The target was a Rop-like family nitrogen fixation protein from Rhizobium, or possibly one domain of it: MPSLAQMTGSLHIHNFYIEKLKAKQEQLFESDPDLATLLDNVAAILSEHAVALAEDIADMEDDDT

The starting design was a 94-residue minibinder: SNEPVVSKKEAKEILSLLSKAANPKLPTKAGQELLASVIILIVEDFKEVSEKDADETADTIRVFLAKFVDTKSPAAQKLFSFIKKLVVRAVKMN

The site lay on target helices and was largely hydrophobic, with I13, F16, Y17, L38, V42, I45 and L46 alongside the more polar H14, K20 and K24. The binder met it with its second and third helices and the loop between them. All structures and binding effects described here were computed, and none was measured.

## Mutant 1: positions 57 and 63

T to M at position 57, together with V to T at position 63, was predicted to be harmful. In the binder's third helix, T57 had rested against target Y17, and V63 against target L46 and H49. The mutant could not be placed reliably on the target. Crowding by methionine or a hydroxyl beside target L46 might explain this, but neither edit was tested alone. The starting design stayed.

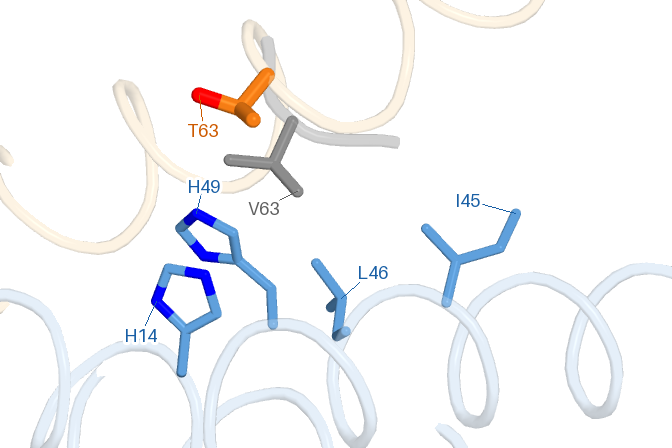
V to T at position 63, overlaid on the earlier pose, with the old side chain gray, the new one orange and target H14, I45, L46 and H49 blue. In every panel, a dashed line is a polar contact in that particular model; a bond that most other predictions lack is treated as absent in the text.

## Mutant 2: positions 37 and 53

Pairing S to K at position 37 with D to L at position 53 was expected to enhance affinity. In the second helix, K37 lay against target L35, which serine had only grazed. In the loop, L53 kept the contact with target I13 and added G9, while binder D45 gained a salt bridge to target K24. Longer reach and the removal of a charge beside isoleucine were both plausible contributors. This became the best design so far.

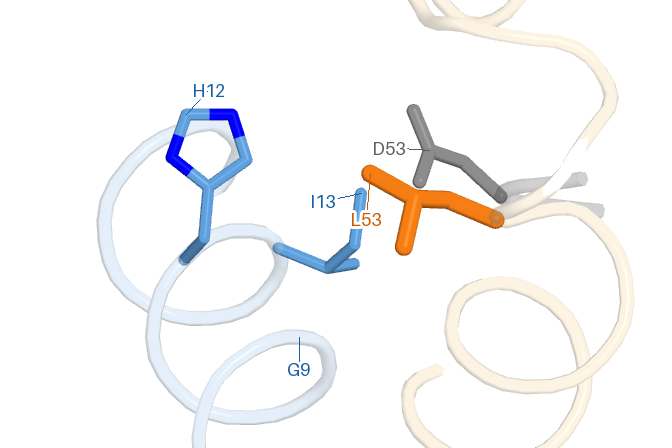
D to L at position 53, with target G9, H12 and I13.

## Mutant 3: position 35

L to V at position 35 was predicted to make little difference. This second-helix leucine had leaned on target L38, which the shorter valine scarcely reached, suggesting that the contact was dispensable. Binder F64 also lost touch with target I45 and L46. The edit was not adopted here.

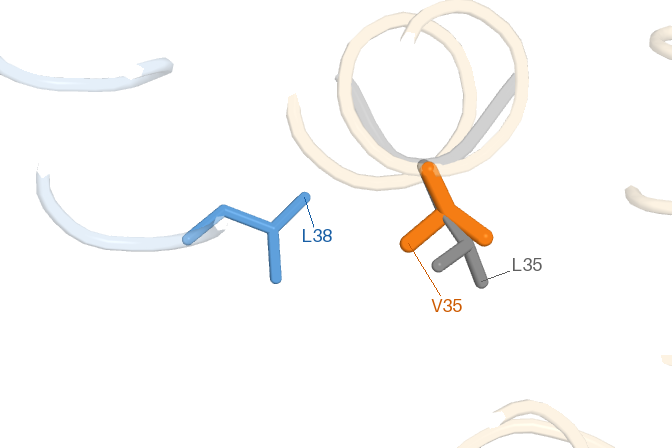
L to V at position 35, beside target L38.

## Mutant 4: position 42

I to M at position 42 was predicted to be helpful and was carried forward. Methionine preserved this second-helix position's packing and backbone hydrogen bond with target Y17 but gave up target L21. Nearby, binder D45 came against target F16, although other contacts were lost. A flexible, unbranched chain may have fitted more easily beside the tyrosine, but the contacts did not clearly explain the gain.

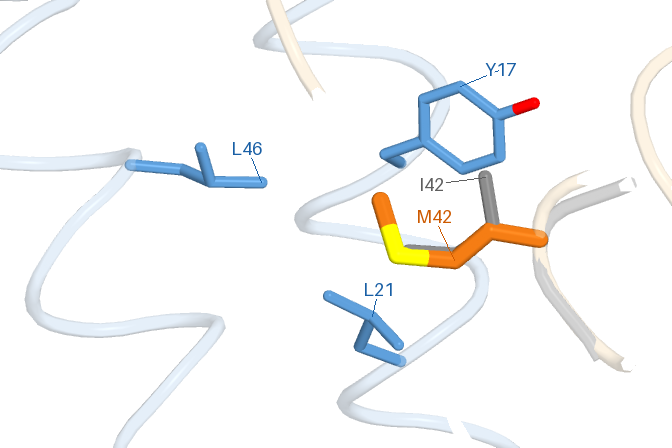
I to M at position 42, with target Y17, L21 and L46.

## Mutant 5: position 35

With L to W at position 35, affinity was expected to fall below that of the best design so far. Tryptophan reached target V42 as well as L38, but binder F68 lost its own contact with target L38. The large ring may have displaced that neighbour. Leucine stayed.

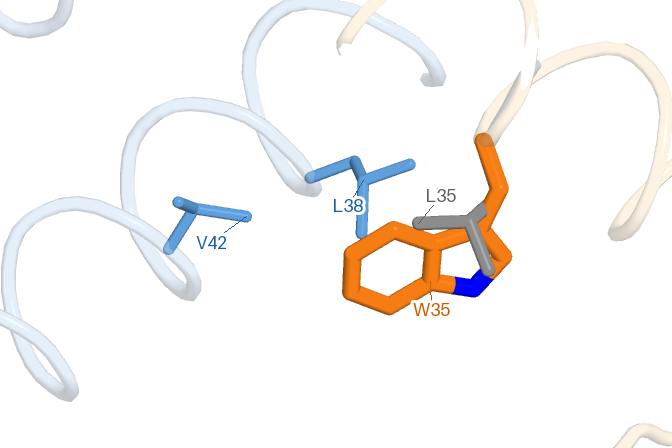
L to W at position 35, with target L38 and V42.

## Mutant 6: position 35

L to F at position 35 was predicted to be harmful and was dropped. Phenylalanine met target L38 as leucine had, and binder F68 again lost that contact. The shared pattern suggested too little room for an aromatic ring here.

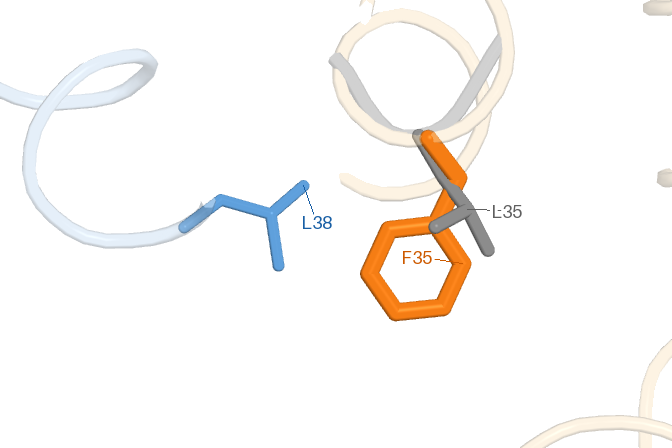
L to F at position 35, beside target L38.

## Mutant 7: position 42

M to F at position 42 was predicted to be harmless. The ring retained methionine's interactions with target Y17 and also reached target L21, V42 and L46. This hydrophobic patch apparently had room for it, but broader contact brought no predicted advantage, so methionine remained.

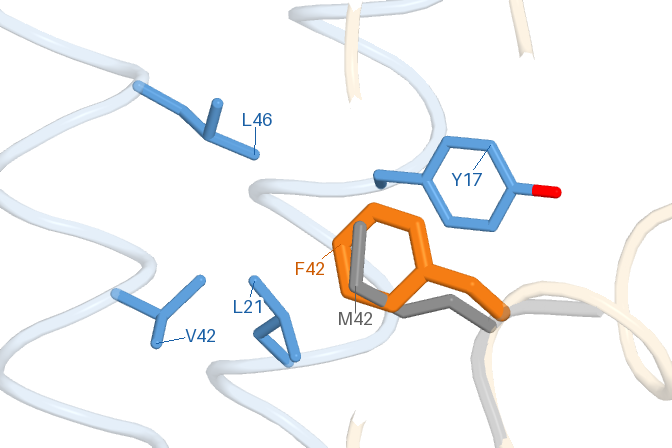
M to F at position 42, among target Y17, L21, V42 and L46.

## Mutant 8: position 53

L to E at position 53 was expected to reduce affinity. Leucine had covered target G9 and I13, whereas glutamate touched only I13. Holding a carboxylate against a nonpolar surface probably cost hydration with little in return. The edit was set aside.

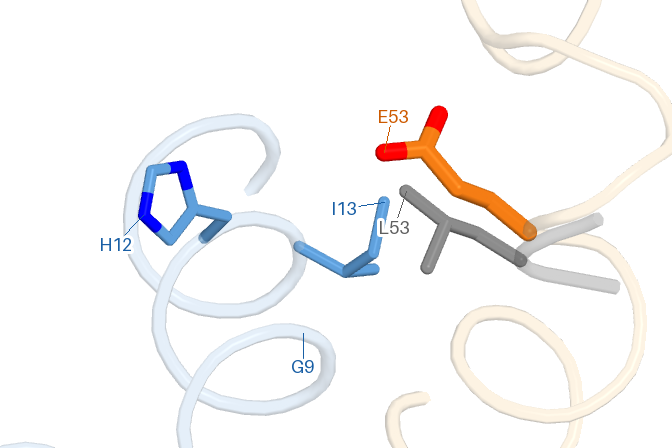
L to E at position 53, with target G9, H12 and I13.

## Mutant 9: position 53

L to D at position 53, which restored the starting residue, was predicted to be harmful. Aspartate kept target I13 but lost G9, and the hydrogen bond from binder T60 to target H14 disappeared. Because binder K37 was unchanged, this comparison isolated a predicted benefit of leucine over aspartate. L53 was retained.

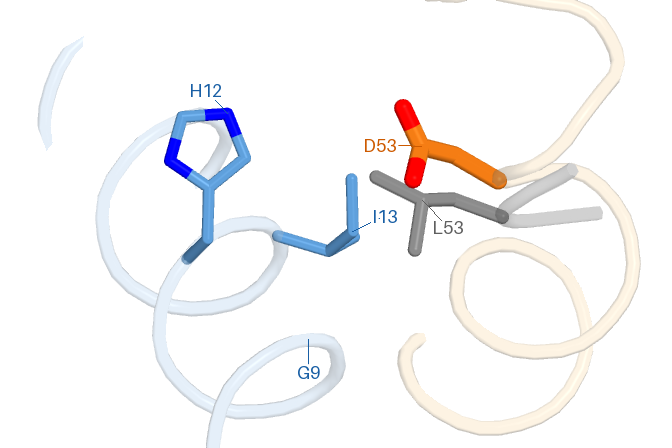
L to D at position 53, with target G9, H12 and I13.

## Mutant 10: position 64

F to M at position 64 left predicted affinity about level. In the third helix, phenylalanine had spanned target V42 and I45, while methionine held only V42. Binder V38 also came against target V42, perhaps compensating. The ring seemed inessential, though F64 was kept.

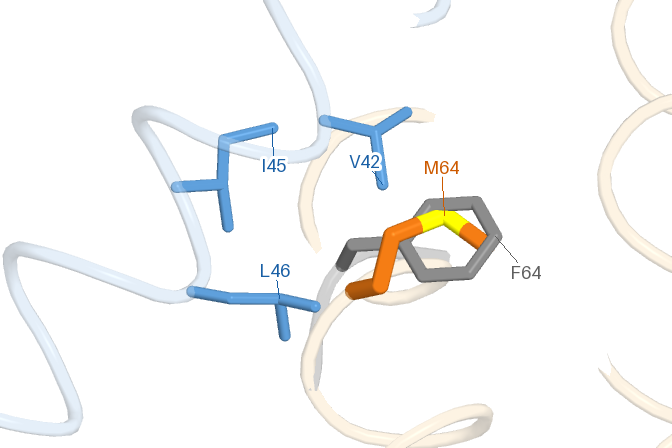
F to M at position 64, with target V42, I45 and L46.

## Mutant 11: position 68

F to I at position 68 was expected to reduce affinity and was not kept. The third-helix phenylalanine had bridged target L38 and I45, but isoleucine made no lasting contact with the target. Being hydrophobic was apparently insufficient without the ring's reach.

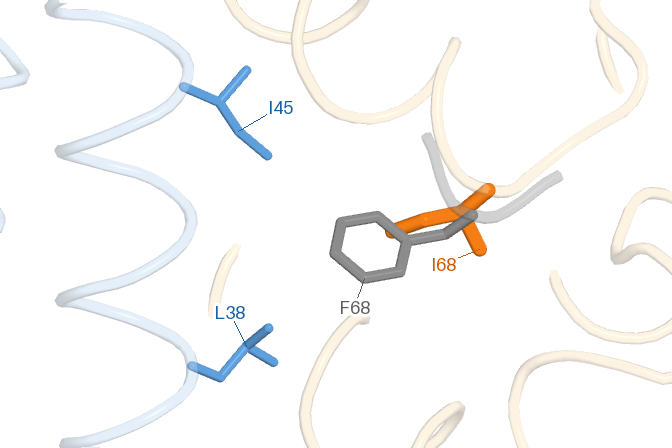
F to I at position 68, with target L38 and I45.

## Mutant 12: position 35

L to V at position 35, now in a binder carrying M42, was predicted to be helpful. Valine again drew back from target L38, and this time binder V38 gained contact with target V42. The smaller side chain may have let the helix settle differently. Only position 42 distinguished this sequence from mutant 3, so the benefit seemed to depend on that background. This became the best design so far.

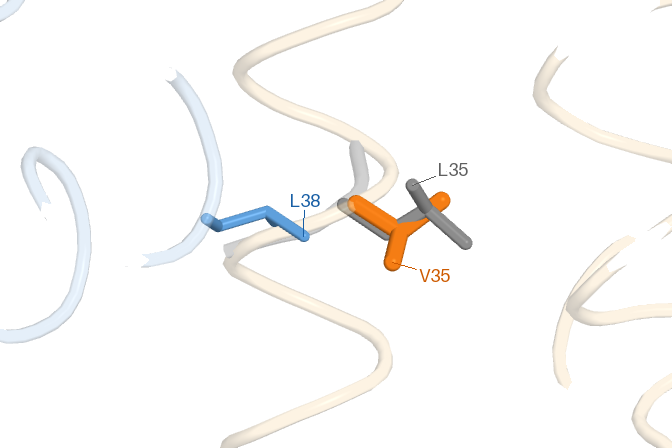
L to V at position 35, beside target L38.

## Mutant 13: position 46

F to A at position 46 was expected to enhance affinity and was carried forward. Both side chains at this second-helix position only brushed target Y17, but after the edit binder T60 packed against that tyrosine. Removing a bulky, little-used ring may have made room for a closer fit.

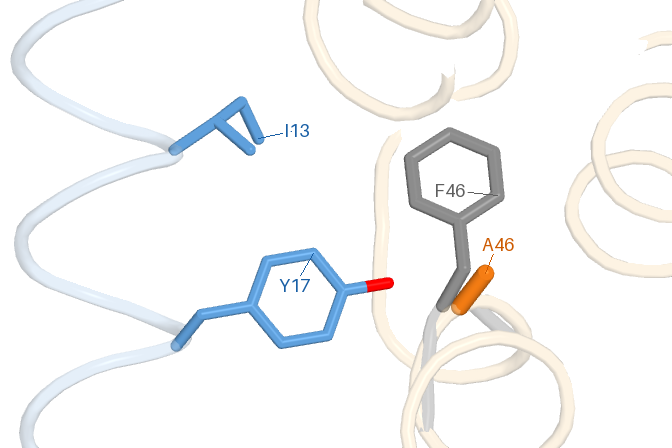
F to A at position 46, with target I13 and Y17.

## Mutant 14: position 67

K to E at position 67 was predicted to be harmless. Either third-helix residue lay against target I45, probably through its methylene groups, which would explain why reversing the charge mattered little. Lysine stayed.

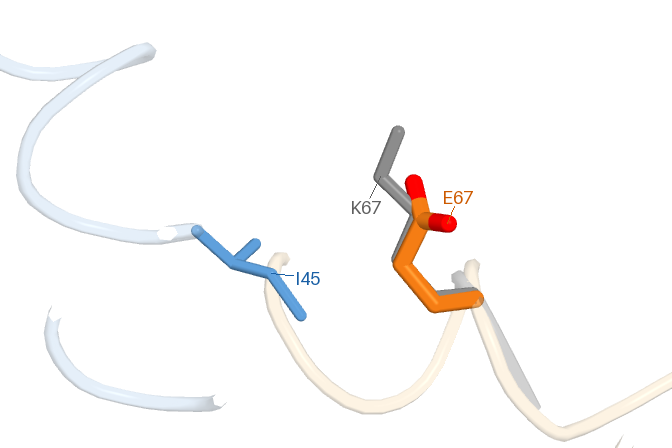
K to E at position 67, beside target I45.

## Mutant 15: position 41

For L to E at position 41, the prediction was essentially no change. Both second-helix residues rested against target K24. Although glutamate offered an opposite charge, the salt bridge that appeared came from binder D45, and binder V38 lost target V42. These shifts may have offset each other, and leucine remained.

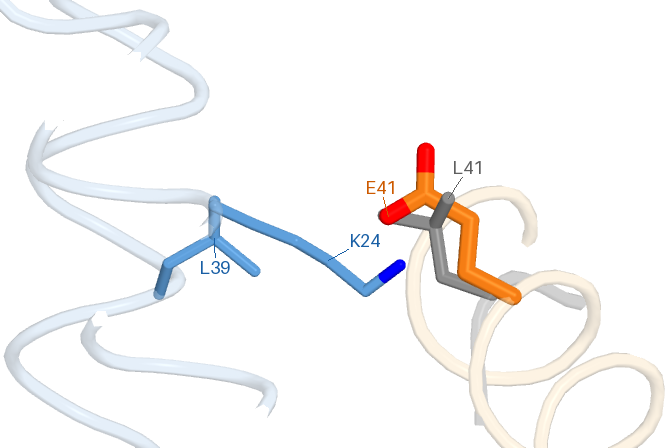
L to E at position 41, with target K24 and L39.

## Mutant 16: positions 53 and 56

L to Q at position 53, combined with E to D at position 56, was predicted to be harmless. Q53 kept target I13 but lost G9, while third-helix D56 kept target S10 and traded G9 for I13. Neutral glutamine had lost the same contact as the acidic replacements, hinting that charge had been their problem, though the second edit left this uncertain. Neither edit was adopted.

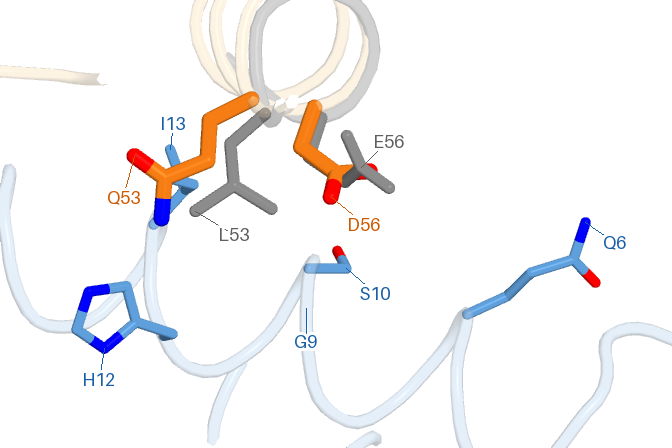
L to Q at position 53 and E to D at position 56, with target Q6, G9, S10, H12 and I13.

## The resulting design

The best design overall was mutant 13, predicted to be far better than the start. It carried V35, K37, M42, A46 and L53: SNEPVVSKKEAKEILSLLSKAANPKLPTKAGQELVAKVIILMVEDAKEVSEKLADETADTIRVFLAKFVDTKSPAAQKLFSFIKKLVVRAVKMN

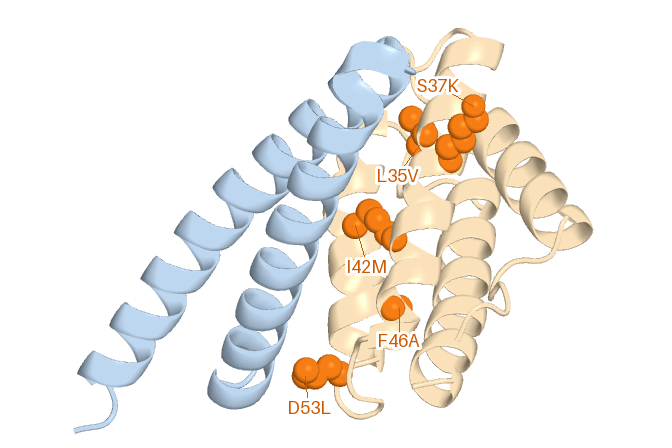
The whole final complex, with the target pale blue, the binder pale orange and side chains that differ from the start as orange spheres.

## What the predictions favored

The final interface was modelled with confidence. Binder M42, T57 and T60 gathered around target Y17, with T60 also hydrogen-bonded to target H14. Binder L34, V38, V63 and F64 covered the hydrophobic stretch from target L35 to L46. Binder V49 and L53 lay over target I13, and binder E48 formed a salt bridge with target K20.

On the binder, the predictions favored methionine or phenylalanine at position 42, an uncharged residue such as leucine at 53, and small side chains at 46 and, alongside M42, at 35. They preferred phenylalanine to isoleucine at 68, although that ring was not among the final design's steady contacts. They tolerated methionine at 64 and glutamate at 41 or 67, while K37 was never assessed alone. They argued against aromatic bulk at 35, negative charge at 53, and the pairing of M57 with T63.